SepF is a bacterial cell division protein that helps anchor the division ring to the membrane. The target here was a SepF from Acholeplasmataceae, possibly a single domain of it, and the site was a largely hydrophobic surface formed by two helices, with acidic residues at its edges.

Target sequence: MGFFSKSKQQTTRELPNYQKESITNSFERIIFEHITTDEDEYIMTLAQELLSGNPLVLNFEEQSPDSANKIMAFLSGVIFAVEGQIVQISQKVFLFAREQDFKDGTLKQFIDEYKE

Starting minibinder, 73 residues: SREELVAEAKKNIEELIEKVENDPEMDELILKLAQEFAGLIEENEENEAIIQALLGAIAFLRDYYAKKVKARQ

Structure prediction before any mutation:
């Protein structure tokens, strides 16, 4: 409940085991970005990645609070649209992923190893 | 109030969708996101926190669209 889930656990009956998708695990689809700009076009490309089913790991180390907040505010709306969550994995690094992407356990393994 | 936030969100997203739909260069990504946000407003009218997040996302998308239109002129 720390994240804005829908009114309940949604249906877990998506078809996550479609053979094409089960070959590529969620960790392998992560897009890692060291944020160097808050240009609107760049932010839209991040949204497009989330809509395409690619988790994001965004590092805001180089960004001012205002710039980071701009990006985070928009992507928070997008994460709701894809029924996902945002996980802070260090002070300035965040994982954005759909709930379904956590099902294979590879994102949890990544988070656990990152936070060590 | 929550009702005021919902009314604002609906107004802002409906105006954006109308503008994008009537644009000869209808941007499919903007339209898709706007339609998703509109649906989320309808689904979550009782959740003020979600409506506030959507208002922020809508504001970004509206500003992005306006800049994109201006840049092509």
């Amino acid at each position: 409940m720390g994240f804005f889930s829908k009114s309940k656990q949604q249906t877990t009956r998506e078809l996550p085991n479609y053979q094409k998708e089960s070959i590529t695990n969620s960790f392998e689809r992560i897009i890692f970005e060291h944020i160097t700009t808050d240009e609107d076009e760049y932010i839209m490309t991040l949204a497009q990645e989330l809509l395409s089913g690619n988790p994001l790991v965004l590092n805001f180390e180089e960004q001012s609070p205002d710039s980071a907040n701009k990006i985070m505010a928009f992507l928070s709306g997008v994460i709701f649209a894809v029924e996902g969550q945002i996980v802070q994995i260090s002070q300035k690094v965040f994982l954005f992923a759909r709930e379904q992407d956590f099902k294979d356990g590879t994102l949890k393994q990544f988070i656990d190893e990152y936070k060590e | 109030s929550r009702e005021e936030l919902v009314a604002e969100a609906k107004k802002n997203i409906e105006e954006l969708i109308e503008k994008v739909e009537n644009d000869p260069e209808m941007d499919e990504l903007i339209l898709k996101l706007a339609q998703e946000f509109a649906g989320l407003i309808e689904e979550n009218e009782e959740n003020e926190a979600i409506i506030q997040a959507l208002l922020g996302a809508i504001a970004f998308l509206r500003d992005y669209y306006a800049k994109k239109v201006k840049a092509r002129q």

In the starting model, the binder's second helix laid L29, K32, L33, F37 and L40 across the site, while its third helix contributed I50, A53, A57, F60, L61, Y64 and K67. A script chose the edits and applied them to the best design so far, called the parent. All structures and outcomes here were predicted by computer, and none was checked by experiment.

## Mutant 1: F37M, A53T, F60V

Together, F37M, A53T and F60V greatly reduced predicted binding. In the parent, F37 had rested on target F74, G77 and V78, A53 on target F80, and F60 among target D40, I43, M44, K70 and F74. The mutant could not be placed reliably, perhaps because losing two aromatic rings left too little hydrophobic surface.

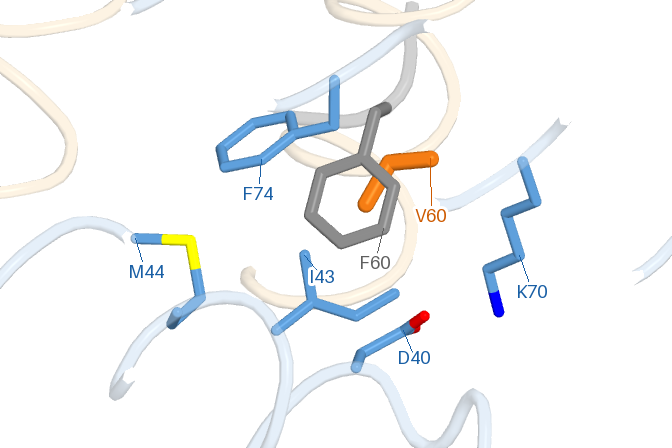
Binder edit F60V is shown with target D40, I43, M44, K70 and F74, with the old side chain in gray, the new one in orange and target residues in blue. Only one of the repeated predictions is pictured each time, with dashes for its possible hydrogen bonds; the text goes by what most predictions agree on, which may be fewer bonds.

## Mutant 2: E36I, L40V, Y64D

The combination of E36I, L40V and Y64D was predicted to destabilize the complex severely, leaving its geometry uncertain. Binder Y64 had lain against target D40, E41 and M44, hydrogen bonding to E41. Aspartate would put a negative charge beside those two acids, while valine would shorten the binder's reach toward target F80 and A81.

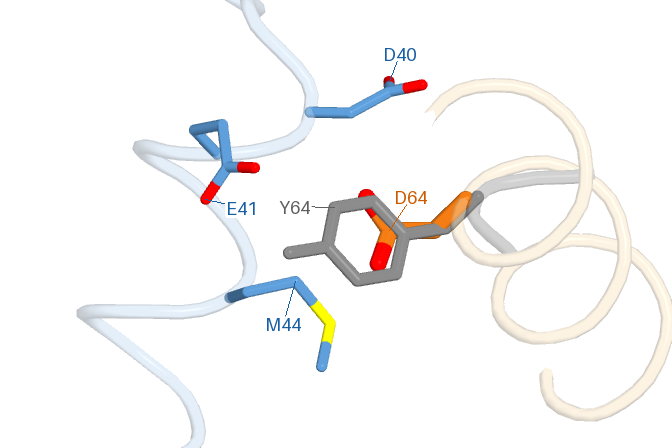
Y64D is overlaid on the parent's pose beside target D40, E41 and M44.

## Mutant 3: F37Q, F60L

With F37Q and F60L, the binder badly underperformed in silico. Both phenylalanines had touched target F74, and no dependable arrangement emerged without them. Glutamine is polar and leucine lacks a broad, flat face, so either could have covered that patch less well.

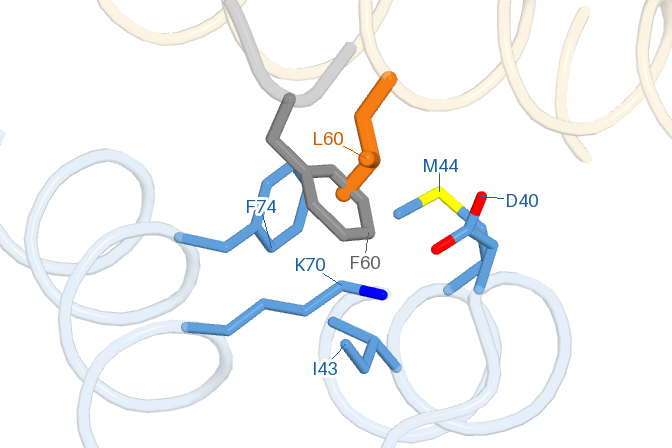
F60L appears among target D40, I43, M44, K70 and F74.

## Mutant 4: F37D, Y64R

Pairing F37D with Y64R sharply reduced predicted binding. Arginine might seem suited to target D40 and E41, but aspartate would bring a charge to the nonpolar patch around target F74 and V78, where shedding water is costly. With no trustworthy model of the complex, that explanation remained an inference.

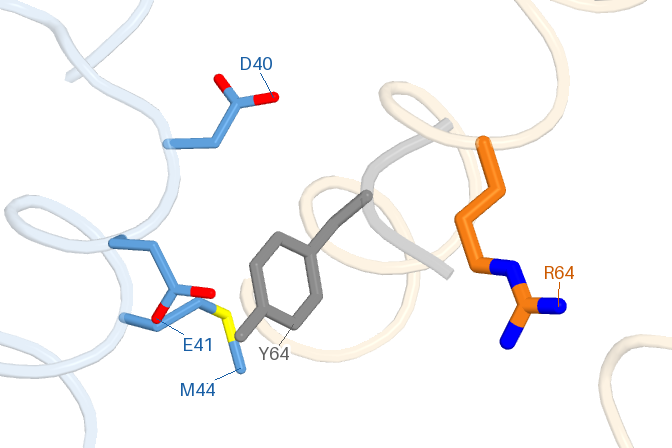
Y64R is superimposed on the parent's pose near target D40, E41 and M44.

## Mutant 5: F37L, Y64W, K67E

The edits F37L, Y64W and K67E were predicted to destabilize the complex strongly, and the binder's position became unclear. Binder K67 had formed a salt bridge with target D40, so glutamate probably turned attraction into repulsion. The other edits also reshaped two aromatic contacts and may have shared the blame.

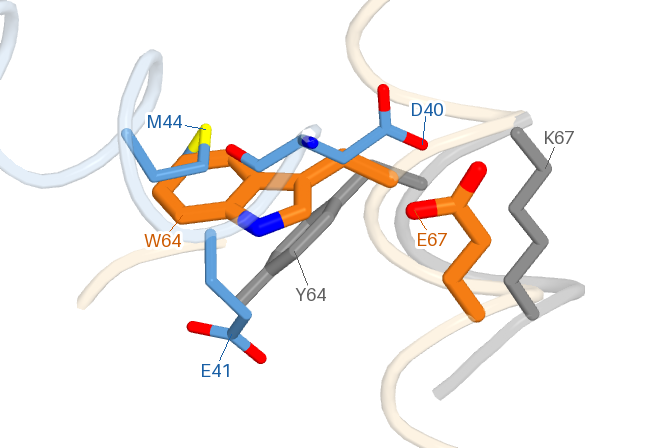
Y64W and K67E are laid onto the parent's pose with target D40, E41 and M44.

## Mutant 6: L33M, A57L

After L33M and A57L, predicted binding was essentially unchanged, and the parent was kept. Binder L33 had touched target L51 and V78, whereas methionine met M44, A47, Q48 and L51. At binder position 57, alanine had reached only target F74, and leucine added G77 and V78.

The binder also shifted. Its K32, E36 and L40 picked up target Q48, L51 and V82, respectively, while its F37 left the patch that L57 now covered. The gains and losses may have cancelled.

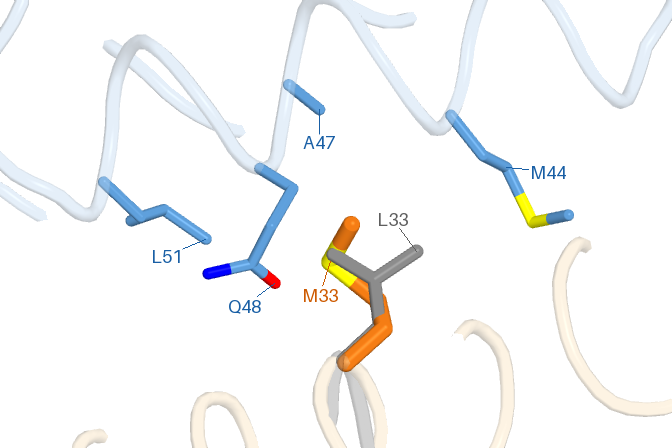
L33M is shown with target M44, A47, Q48 and L51, with the parent laid onto the new pose.

## Mutant 7: L29H, L40P, A57K

Introducing L29H, L40P and A57K reduced predicted binding drastically and gave no credible placement. Binder L29 had leaned on target M44 and Q48, which histidine might suit less well. Proline could have distorted the second helix, and lysine would bring a charge up against target F74.

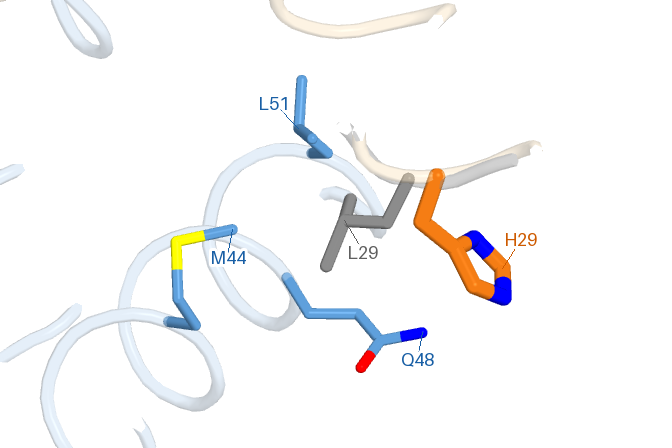
L29H is overlaid on the parent's pose near target M44, Q48 and L51.

## Mutant 8: E43S, K68F

The mutant carrying E43S and K68F underperformed in silico by a wide margin. Binder position 43 had no lasting contact before or after, and K68 had only grazed target E41, while phenylalanine found no steady partner. These contacts did not explain so large a loss.

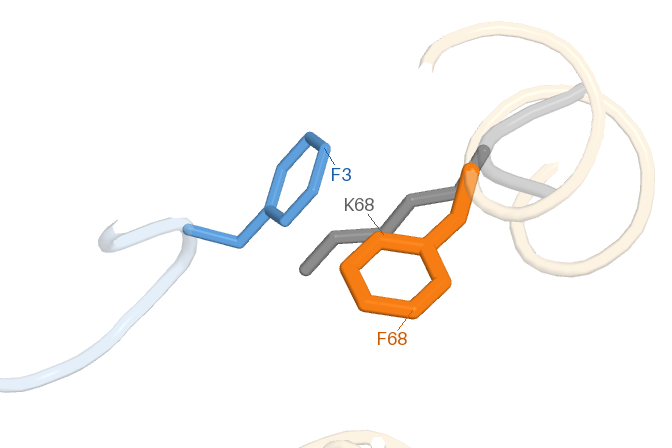
K68F is drawn with target F3, with the parent laid onto the new pose.

## Mutant 9: L40F, F60L

Combining L40F and F60L was predicted to destabilize the complex greatly, and the mutant's contacts could not be assigned. A ring at binder position 40 may have crowded target F80 and A81, while leucine at 60 may have underfilled the space between target M44 and F74.

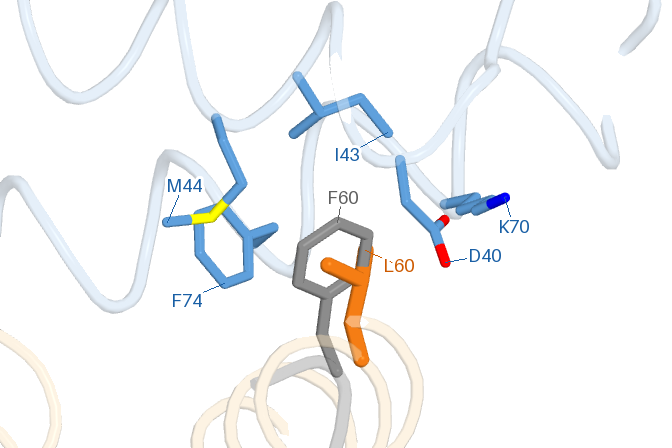
F60L is shown beside target D40, I43, M44, K70 and F74.

## Mutant 10: L29S, A57M, F60I

With L29S, A57M and F60I, predicted binding fell steeply and no convincing complex formed. Serine would give up much of the leucine's reach toward target M44 and Q48. Isoleucine, which branches near the backbone, probably could not cover the same surface as binder F60.

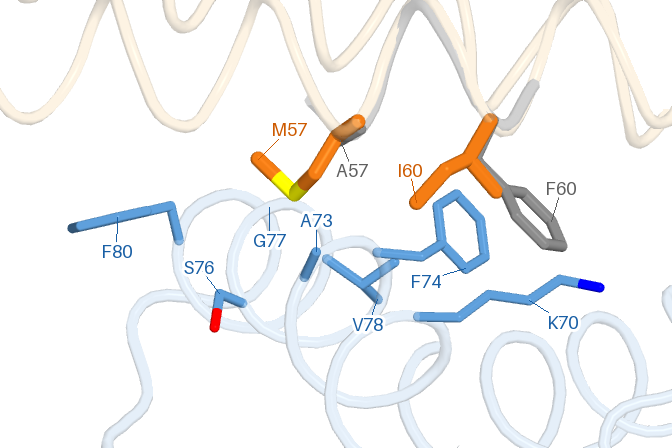
F60I and A57M are superimposed on the parent's pose near target residues including K70, F74, G77 and V78.

## Mutant 11: L29N, E36Y, A49S

The trio L29N, E36Y and A49S fared far worse than the parent in silico, with no reliable pose. Binder E36 had merely brushed target A81, and binder A49 had no regular partner. One plausible cost was putting another polar residue beside target M44, although L29N was never tested alone.

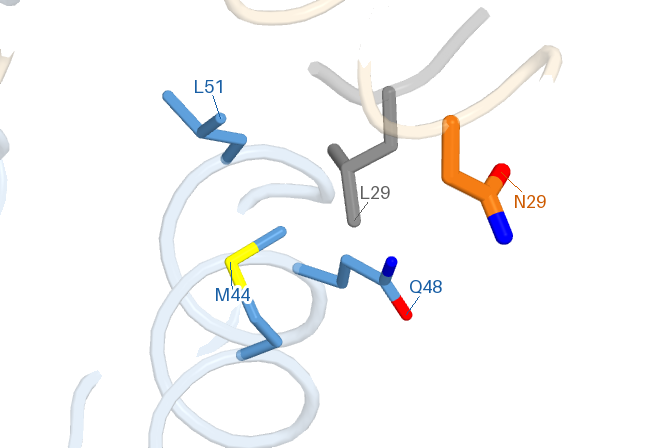
L29N appears with target M44, Q48 and L51.

## Mutant 12: E36Q, E43M

Making E36Q and E43M greatly reduced predicted binding and left the docking unresolved. Neither binder glutamate had much contact with the target, so the interface offered no clear reason.

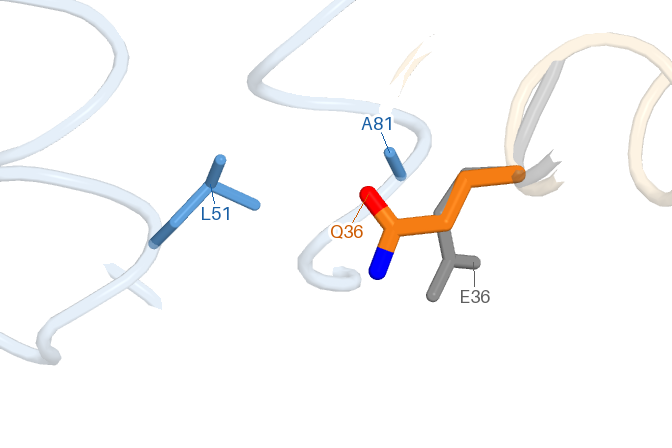
E36Q is laid onto the parent's pose near target L51 and A81.

## Mutant 13: L40V, E43A, Y64Q

The set L40V, E43A and Y64Q was predicted to be strongly destabilizing, and its bound arrangement was in doubt. Glutamine can form hydrogen bonds, but it lacks the ring that binder Y64 had spread over target D40, E41 and M44. Valine may also have loosened the contact with target F80 and A81.

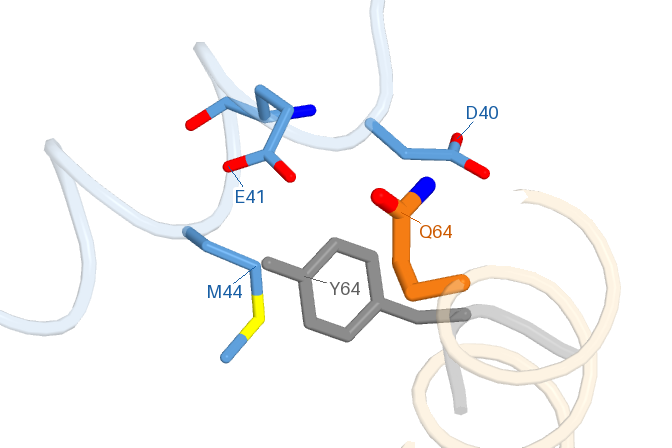
Y64Q is overlaid on the parent's pose beside target D40, E41 and M44.

## Mutant 14: L33Y, F60Y, Y64I

A binder with L33Y, F60Y and Y64I heavily underperformed in silico and could not be positioned with confidence. Tyrosine may have been too bulky where binder L33 had met target L51 and V78. The other edits added a hydroxyl to the closely surrounded F60 ring and removed the one that had bonded to target E41.

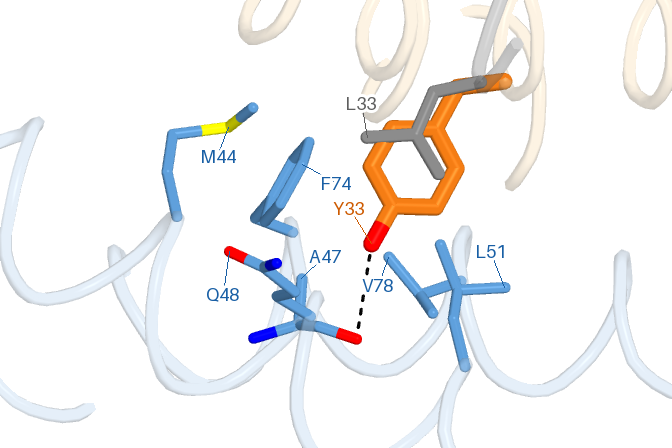
L33Y is shown among target M44, A47, Q48, L51, F74 and V78.

## Mutant 15: E42K, A57L

Together, E42K and A57L were predicted to stabilize the complex greatly, and this mutant became the parent. Where alanine had touched only target F74, leucine also covered G77 and V78. Glycine has no side chain, so target G77 plausibly left a hollow that leucine could fill.

The binder shifted, bringing its L29 to target T45 and moving its L33 from target L51 to A47 and Q48. Its F37 lost target F74 and G77.

Binder position 42 had no steady contact as either glutamate or lysine, yet A57L could not take sole credit, since it had brought no net gain alongside L33M. Either methionine had offset a benefit there, or E42K helped here, perhaps by making the binder less negative toward an acidic site.

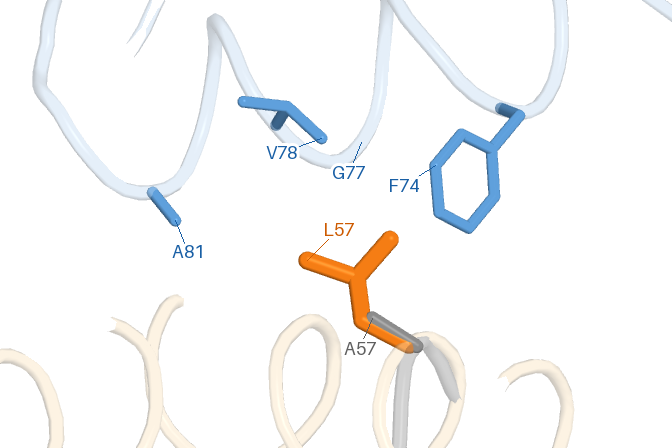
A57L is shown with target F74, G77, V78 and A81, with the earlier binder laid onto the new pose.

## Mutant 16: I30T, E36F, L57Y

Applied to the new parent, I30T, E36F and L57Y sharply reduced predicted binding. Binder I30 had skimmed target M44, and binder E36 had rested on target L51. Tyrosine may have been too large and rigid for the leucine's place over target G77, though there was no dependable structure to check.

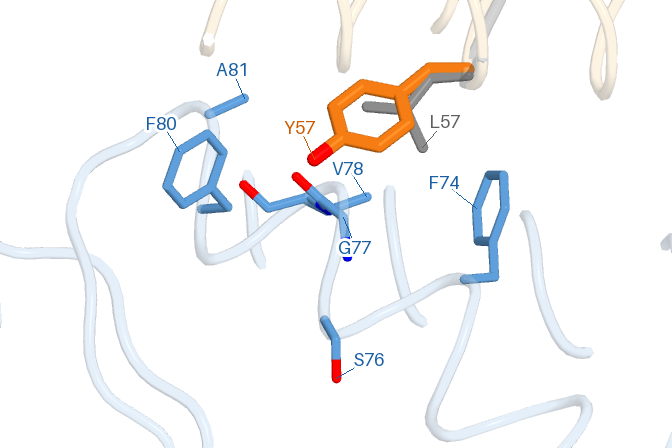
L57Y is superimposed on the parent's pose near target F74, S76, G77, V78, F80 and A81.

## Mutant 17: F37W, A53T

The pair F37W and A53T was predicted to destabilize the complex severely. In the parent, F37 only brushed target L51, whereas tryptophan lay against target F74 and G77 and hydrogen bonded to the G77 backbone. Threonine, however, lost the alanine's contact with target F80.

As the binder moved, its L40 gained target F80, its L33 traded target M44 and A47 for L51 and V78, and its L29 left target T45. This resembled the starting arrangement, suggesting that an attractive local contact came at the expense of the overall fit.

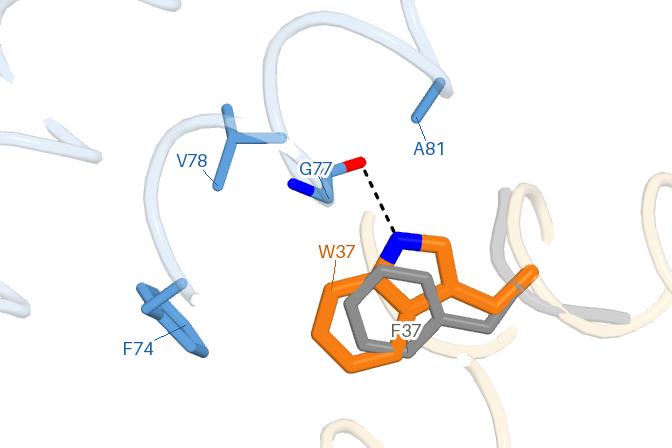
F37W appears with target F74, G77, V78 and A81, with the parent laid onto the new pose.

## Mutant 18: K32N, I50K, K67R

With K32N, I50K and K67R, predicted binding improved, and all three edits were kept. Binder I50 had touched target F80, A81 and E83. Lysine, with its long carbon chain and charged tip, preserved those contacts and added a salt bridge to E83.

Binder R67 maintained the salt bridge to target D40, and binder N32, like the lysine before it, only grazed target Q48. Binder L29 lost target T45. The new salt bridge was a plausible source of the gain, but no mutant isolated it.

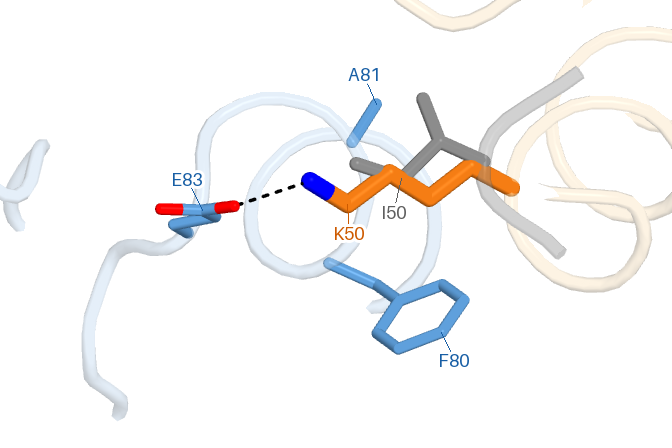
I50K is shown beside target F80, A81 and E83.

## What this target wants

The best design was mutant 18, which carried K32N, E42K, I50K, A57L and K67R. It far outperformed the starting design in silico, and its interface was modelled with confidence.

Final sequence: SREELVAEAKKNIEELIEKVENDPEMDELILNLAQEFAGLIKENEENEAKIQALLGLIAFLRDYYARKVKARQ

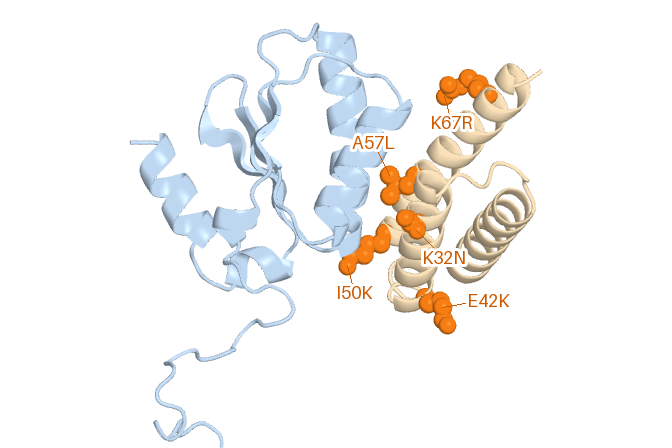
The final complex is shown with the target in pale blue, the binder in pale orange and the side chains that differ from the start as orange spheres.

The predictions favored a hydrophobic stripe along the binder's third helix: leucine at 57 over target F74, G77 and V78, phenylalanine at 60 between target M44 and F74, and tyrosine at 64 against target D40, E41 and M44. Small alanines at 49 and 53 met target F80, while leucines at 54 and 61 met target A81 and M44. From the second helix, L29 and L33 covered the area around target M44 and Q48, with E36 on target L51 and L40 on target V82.

At the ends of that stripe, the favored design had long, positively charged side chains: lysine at 50 for target E83, and arginine at 67 for target D40, a bridge that lysine also made.

The predictions disfavored mutants that replaced binder F60 or Y64, made position 29 polar, put acids near target D40 and E41, or placed lysine or tyrosine at 57. Every mutant that altered binder E36, F37, L40 or E43 also fell far behind. Because edits always came in groups, these are warnings about combinations, and any single substitution among them might be tolerated alone.